Target, a 2Fe-2S ferredoxin: MPKITVLPHTTLCPEGAVIDNAPEGKTVLDVLLDHDIEVDHACEKSCACTTCHVIIRKGFDSLEEPTELEEDLLDQAWGLEADSRLSCQAVVAGEDLIVEIPKYTINHAREEH

Starting design, an 81-residue minibinder: PPHHSRYLSNEQFRAMILRIYETIRLVRQRQMSLREARRIRRELQRLADEYGYEDAEGRRLDKQVKRQLKRLQRIIEAAAQ

Structure prediction before any mutation:
């Protein structure tokens, strides 16, 4: 079973977390929520917002490629990086993941201007 | 498989991806002309075609660059209509 390592995040998991047995077939978001890491999911996992944005620091290639819908939403995310995914769309597969939760979410784009 | 005599670092691939993302955003916000967006896409495509990758991470990033260049092309085409 793959392991998900969550990097430290000031409010959600200040010391990070290690999830030793992430079930293949669950979304990254569901695994994090199941372990009390309350990543935002304002659109209730419907791929209509970017509040569940995460950065996959290791294992990105093990995930199915994002759909055009996910990529179009990600274009609006604060802190978009090459390894960015929407955690509600990223399904745990065969490799370990290292996941970073961004400091800000969808509405912080206004603050950058 | 690699068949290039020159390679880009993983950092260079990541920079190309971020440049593509920035270009997409500027085109959608009408803050960059389509002529400039086409120029950027062609230059990045040329680099992706000319240079190889050094390791498995680089192979992934190279694939992502090529996917993102296709997205940029589609976005430019949509904006031109």
């Amino acid at each position: 079973m793959p392991k998900i390592t969550v990097l430290p995040h000031t409010t959600l998991c200040p010391e990070g977390a290690v999830i030793d047995n992430a079930p293949e077939g669950k979304t990254v978001l569901d695994v994090l929520l199941d372990h009390d890491i309350e990543v935002d999911h304002a659109c209730e996992k419907s791929c209509a917002c970017t509040t569940c944005h995460v950065i996959i620091r290791k294992g990105f290639d093990s995930l199915e490629e994002p759909t055009e819908l996910e990529e179009d939403l990600l274009d609006q995310a604060w802190g978009l990086e090459a390894d960015s995914r929407l955690s509600c769309q990223a399904v745990v597969a065969g490799e370990d993941l290292i996941v970073e939760i961004p400091k800000y979410t969808i509405n912080h784009a206004r603050e950058e201007h | 498989p690699p068949h290039h005599s020159r390679y880009l670092s993983n950092e260079q691939f990541r920079a190309m991806i971020l440049r593509i993302y920035e270009t997409i955003r500027l085109v959608r916000q009408r803050q960059m002309s389509l002529r400039e967006a086409r120029r950027i896409r062609r230059e990045l495509q040329r680099l992706a075609d000319e240079y190889g990758y050094e390791d498995a991470e680089g192979r992934r990033l190279d694939k992502q660059v090529k996917r993102q260049l296709k997205r940029l092309q589609r976005i430019i085409e949509a904006a031109a209509q």

The site on the target ran from Phe60 to Asp83 and was strongly acidic. Its helices carried Asp61, Glu68, Glu71, Asp72 and Asp75, and its loops carried Glu65 and the stretch from Leu80 to Asp83. The binder met it with helices 1 and 3. All structures and outcomes here were predicted by a model, without experimental confirmation.

The first variant changed binder tyrosine 21 to arginine, and predicted affinity increased. On helix 1, the tyrosine had rested against target Leu80. Arginine kept that contact, formed salt bridges with target Glu71 and Asp75, and hydrogen-bonded to the Glu71 backbone, probably suiting a spot where a nonpolar side chain adjoins carboxylates. Binder Leu18 also reached target Leu80, while binder Arg71 lost its bridge to target Glu71. This became the best design so far.

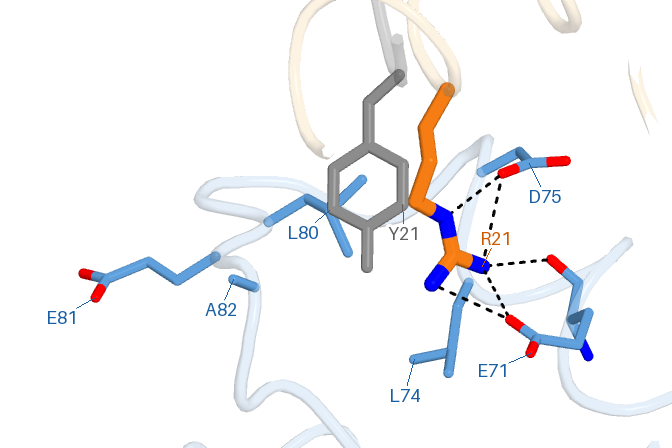
Binder tyrosine 21 (old side chain, gray) to arginine (new, orange), with target residues including Glu71, Asp75 and Leu80 in blue. Throughout, dashed lines are the polar contacts of just the one model drawn; the text goes by what most predictions agree on, which may be fewer bonds.

Changing binder glutamate 54 to serine, arginine 59 to glutamate and glutamine 64 to arginine made predicted binding much weaker. Position 54 lay in a loop and the others on helix 3. None had steady target contacts in the best design so far, although Gln64 had touched target Ala82 in the starting design. The variant could not be placed reliably, and the contacts did not explain why.

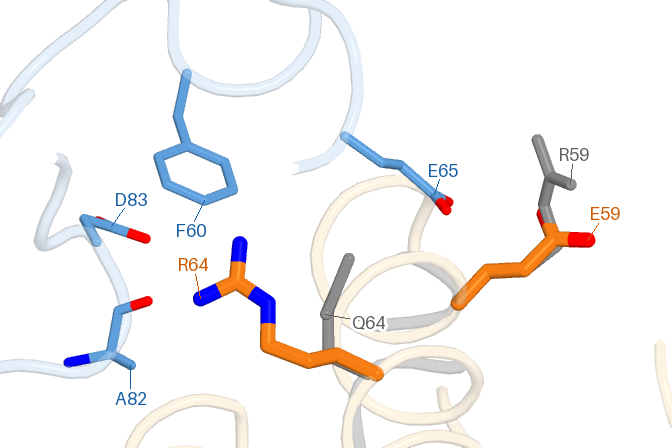
Glutamine 64 to arginine and arginine 59 to glutamate, overlaid on the earlier pose with target Phe60, Glu65, Ala82 and Asp83.

A variant combining binder glutamate 22 to isoleucine, arginine 59 to glutamate and arginine 60 to aspartate was less likely to bind, by the model. On helix 3, Arg60 had touched target Phe60 and paired with target Asp61 and Asp83. Aspartate instead put a negative charge beside Asp61, a plausible but unisolated cause. Binder positions 22 and 59 made no lasting contact before or after. Binder Arg25 gained hydrogen bonds to the target backbone at Asp75 and Ala77, and binder Leu18 lost touch with target Glu81.

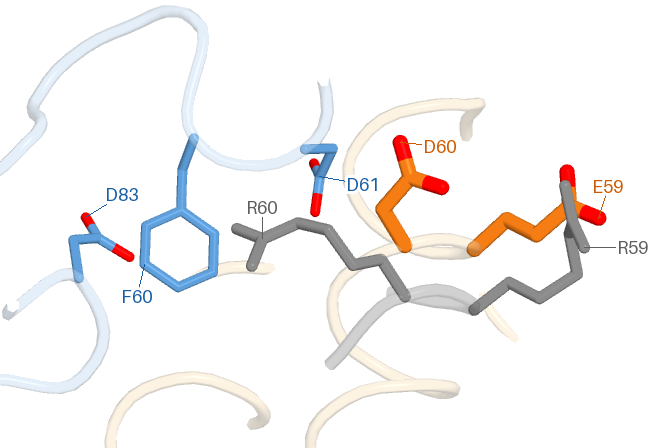
Arginine 60 to aspartate and arginine 59 to glutamate, with target Phe60, Asp61 and Asp83.

On its own, binder glutamine 64 to arginine was predicted to be harmful. Where glutamine had made no steady contact, arginine lay against target Phe60, hydrogen-bonded to the backbone of target Ala82 and paired with target Asp83. However, binder Arg60 lost its own contacts with Phe60 and Asp83, suggesting that the two arginines competed for the same partners.

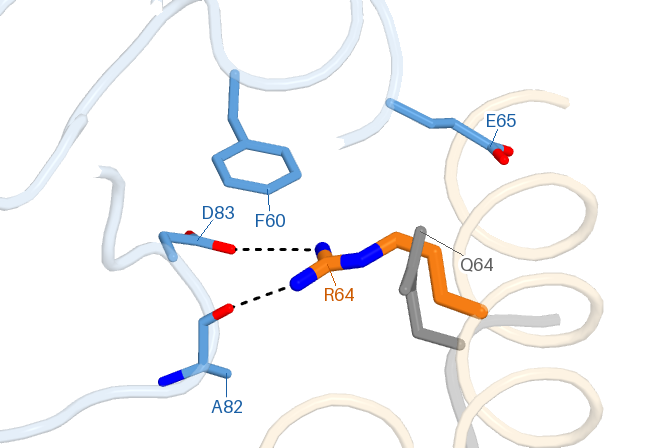
Glutamine 64 to arginine, with target Phe60, Glu65, Ala82 and Asp83.

With binder leucine 18 to valine, arginine 60 to aspartate and glutamine 64 to arginine, predicted affinity decreased sharply. Leu18, on helix 1, had touched target Leu80 and Glu81, and binder Arg60 had bridged to target Asp61 and Asp83. No trustworthy pose emerged. Charge reversal at position 60 may again have contributed.

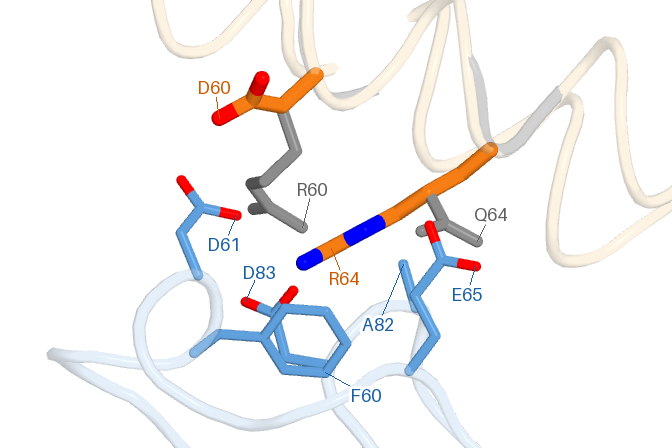
Arginine 60 to aspartate and glutamine 64 to arginine, overlaid on the earlier pose with target Phe60, Asp61 and Asp83.

The substitution of binder arginine 14 to glutamine was predicted to be strongly deleterious. This helix 1 arginine had leaned on target Ala82 and formed a salt bridge with target Asp83. The model found no convincing placement with glutamine, which is shorter and uncharged, so charge and reach probably mattered here.

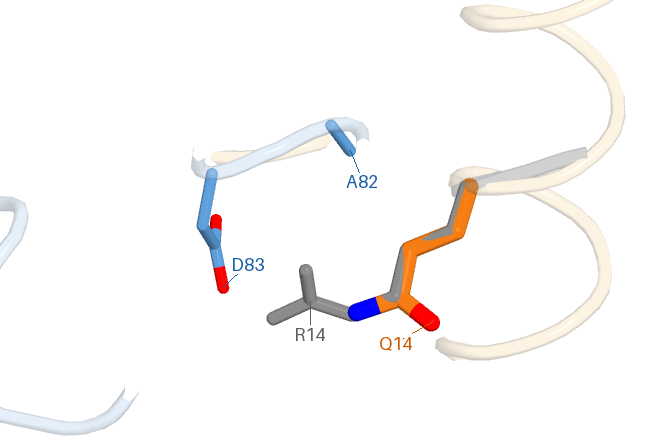
Arginine 14 to glutamine, overlaid on the earlier pose with target Ala82 and Asp83.

Binder arginine 21 to tyrosine, lysine 66 to arginine and arginine 67 to glutamate together gave far weaker predicted binding. Position 21 lost the charge that had paired with target Glu71 and Asp75. On helix 3, binder Lys66 had no regular partner, but Arg67 had bridged to target Glu65 and Glu71 and hydrogen-bonded to the backbone of target Pro66. Glutamate would probably be repelled there, although the pose was uncertain and the effects could not be separated.

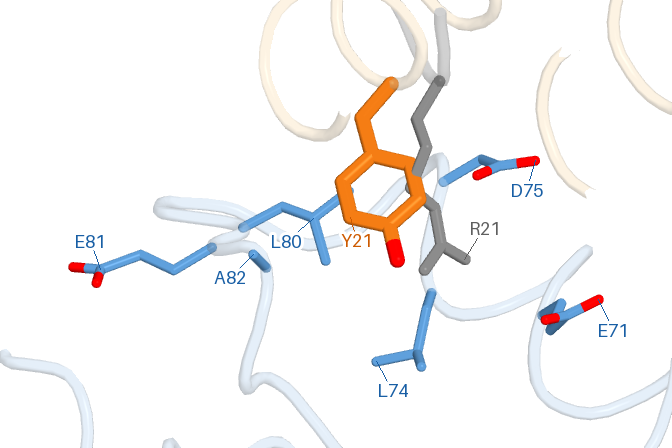
Arginine 21 to tyrosine, with target Glu71, Asp75 and Leu80.

Changing binder isoleucine 17 to phenylalanine, arginine 21 to leucine and glutamine 64 to glutamate left the design much less likely to bind, by the model. Ile17, on helix 1, had sat against target Ala82. Without a dependable pose, crowding by the phenylalanine, loss of the Arg21 salt bridges and added negative charge near an acidic surface all remained possible causes.

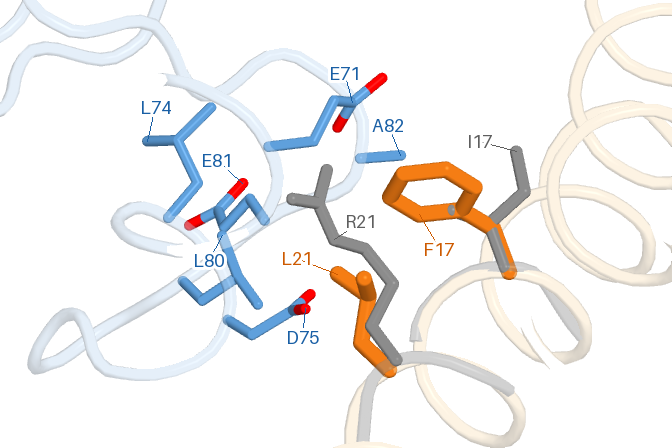
Arginine 21 to leucine and isoleucine 17 to phenylalanine, overlaid on the earlier pose with target Glu71, Asp75, Leu80 and Ala82.

Binder arginine 71 to glutamine brought a large decrease in predicted affinity. From helix 3, the arginine had lain against target Glu68 and Glu71 and formed salt bridges with target Glu68, Asp72 and Asp75. The variant had no well-defined placement, presumably because a neutral amide could not offset this cluster of negative charge.

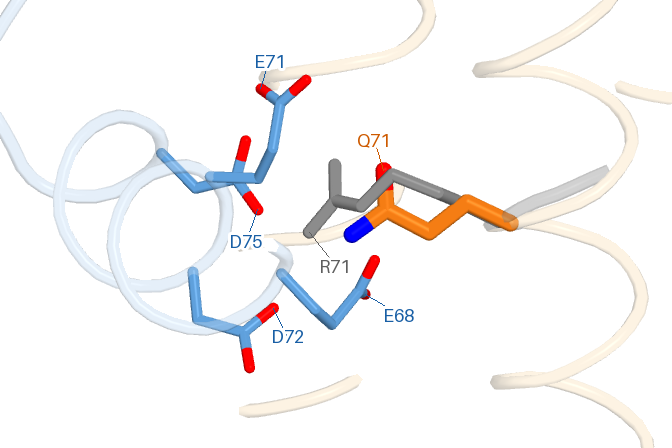
Arginine 71 to glutamine, overlaid on the earlier pose with target Glu68, Glu71, Asp72 and Asp75.

Changing binder aspartate 62 to isoleucine was predicted to be neutral. Neither side chain at this helix 3 position engaged the target consistently, which may explain the tolerance. Binder Gln64 picked up a contact with target Phe60 without evident benefit, and the substitution was not kept.

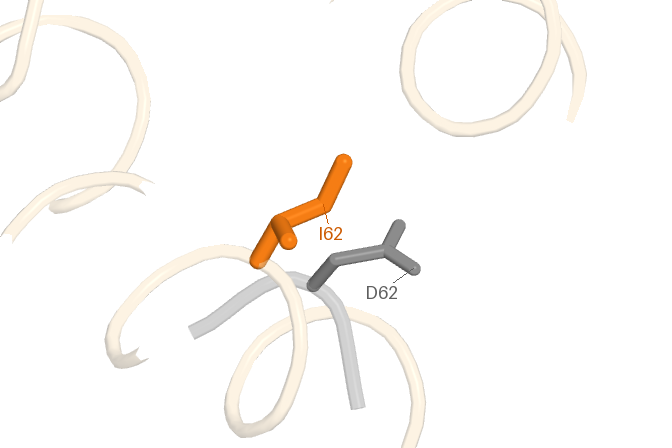
Aspartate 62 to isoleucine, with no target residue near enough to draw.

After binder lysine 66 to arginine alone, predicted binding was about the same. The charge was conserved, neither residue held a target contact, and binder Gln64 again touched target Phe60. This substitution was not carried forward, but it suggested that positions 21 and 67 were the likelier sources of the loss in the earlier combination.

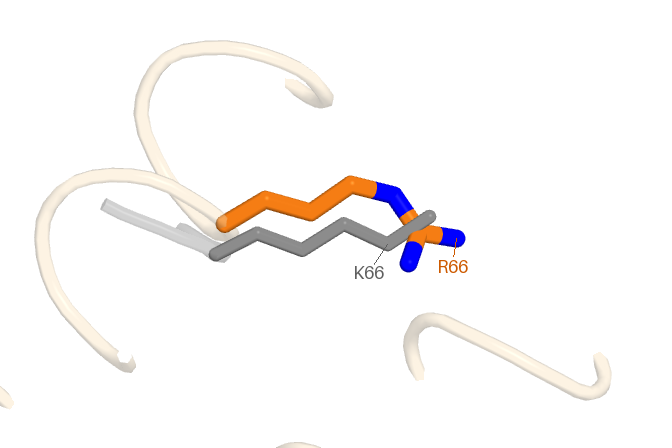
Lysine 66 to arginine, with no target residue within drawing range.

The combination of binder arginine 14 to tyrosine, glutamine 64 to asparagine and glutamine 68 to lysine was predicted to be very harmful. Arg14 had paired with target Asp83, and binder Gln68, on helix 3, had hydrogen-bonded to target Glu71. The new contacts could not be established. The result agreed with a need for arginine at position 14, though the other substitutions may have contributed.

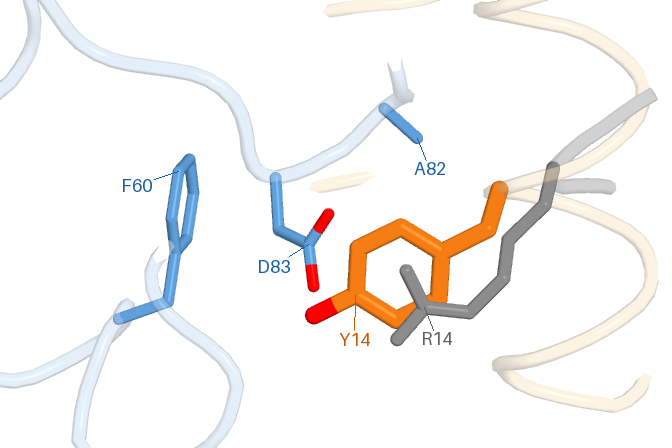
Arginine 14 to tyrosine, with target Phe60, Ala82 and Asp83.

When binder arginine 71 was changed to lysine, predicted affinity decreased. Lysine formed salt bridges with target Glu71, Asp72 and Asp75, but lost the bridge to target Glu68 and the arginine's close packing. Binder Arg21 also lost its bridge to target Glu71. The penalty was smaller than with glutamine, suggesting that charge did part of the job and arginine's broad, flat guanidinium group did more.

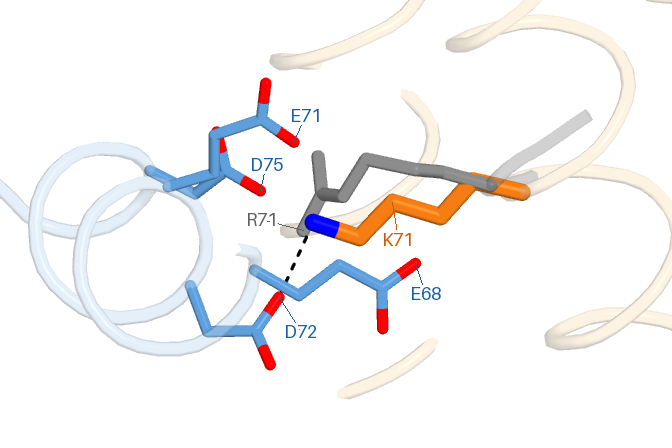
Arginine 71 to lysine, with target Glu68, Glu71, Asp72 and Asp75.

Binder arginine 25 to glutamate made the design far less likely to bind, by the model. This helix 1 arginine had only grazed target Asp75 and Gln76, yet the variant could not be positioned with confidence. Repulsion from the acidic surface was a likely reason, since charges act beyond direct contact.

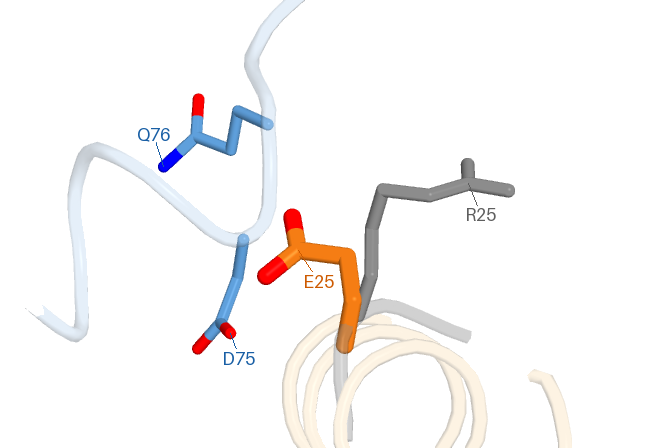
Arginine 25 to glutamate, with target Asp75 and Gln76.

With binder leucine 18 to valine, glutamate 22 to isoleucine and glutamine 64 to arginine, predicted binding was much stronger. Valine touched target Glu81 and Ala82, where leucine had touched Leu80 and Glu81. Binder Arg64 again bonded to the target's Ala82 backbone and took over target Phe60 and Asp83 from binder Arg60. Position 22 still had no steady partner, but binder Arg21 now reached target Leu74, and binder Arg25 hydrogen-bonded to the target backbone at Asp75 and Ala77.

Arg64 alone had been predicted to be harmful, so its effect had to be read in context. The smaller valine may have let helix 1 settle closer, and removing Glu22 may have freed Arg25, whose backbone bonds appeared in both variants with Ile22. Neither idea was tested in isolation. All three substitutions joined Arg21 in the best design so far.

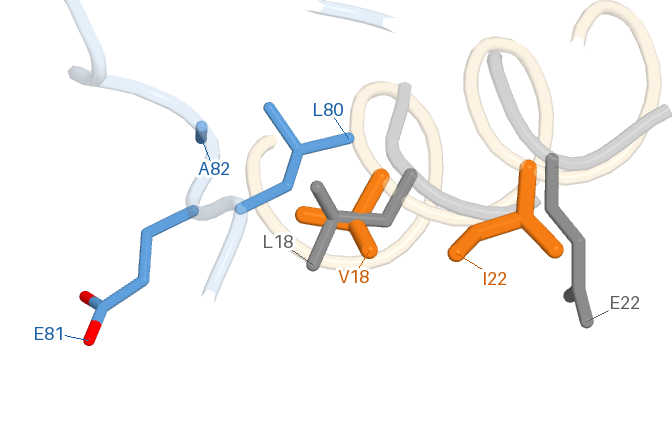
Leucine 18 to valine and glutamate 22 to isoleucine, with target Leu80, Glu81 and Ala82.

Changing binder arginine 28 to leucine, arginine 64 to methionine and arginine 71 to leucine was predicted to be highly deleterious. Arg28, on helix 1, had paired with target Asp72, Arg64 with target Asp83, and Arg71 with target Glu68, Asp72 and Asp75. No reliable complex was obtained, probably because nonpolar side chains could not replace those salt bridges.

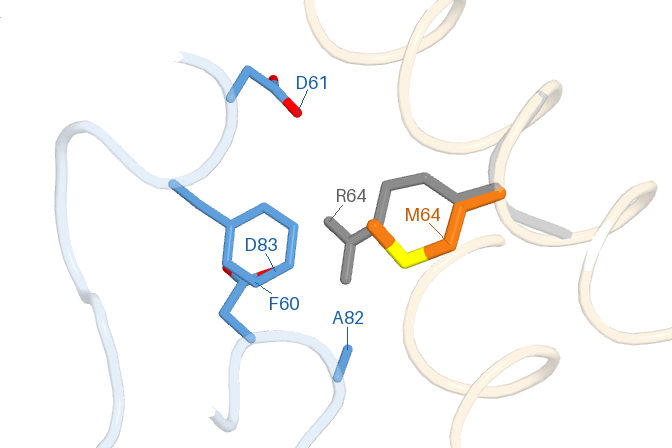
Arginine 64 to methionine, overlaid on the earlier pose with target Phe60, Asp61, Ala82 and Asp83.

The best design overall carried leucine 18 to valine, tyrosine 21 to arginine, glutamate 22 to isoleucine and glutamine 64 to arginine. Its predicted binding was much stronger than that of the starting design, and its interface was modelled with confidence.

Final design: PPHHSRYLSNEQFRAMIVRIRITIRLVRQRQMSLREARRIRRELQRLADEYGYEDAEGRRLDKRVKRQLKRLQRIIEAAAQ

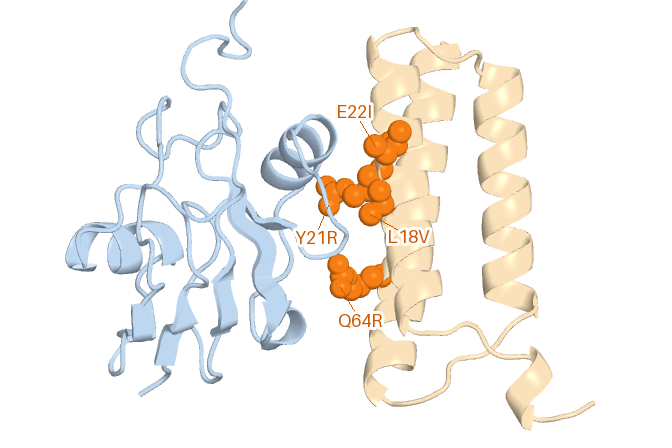
The whole final complex, with the target pale blue, the binder pale orange and side chains that differ from the start as orange spheres.

For this target, the predictions favored a binder presenting arginines along helices 1 and 3. Single substitutions supported Arg14 against target Asp83, Arg21 against target Glu71, Asp75 and Leu80, and Arg71 against target Glu68, Asp72 and Asp75, where even lysine fell short. Binder Arg25 bonded to the target backbone, and binder Arg28, Arg60, Arg67 and Arg74 supplied further salt bridges that were not tested individually. Near target Ala82, the favored design had aliphatic side chains at binder positions 17 and 18, and Arg64 was favored only alongside Val18 and Ile22. The predictions argued against neutral or nonpolar replacements for the interface arginines, and against acidic residues facing the site, most clearly at binder position 25 and probably also at 60 and 67.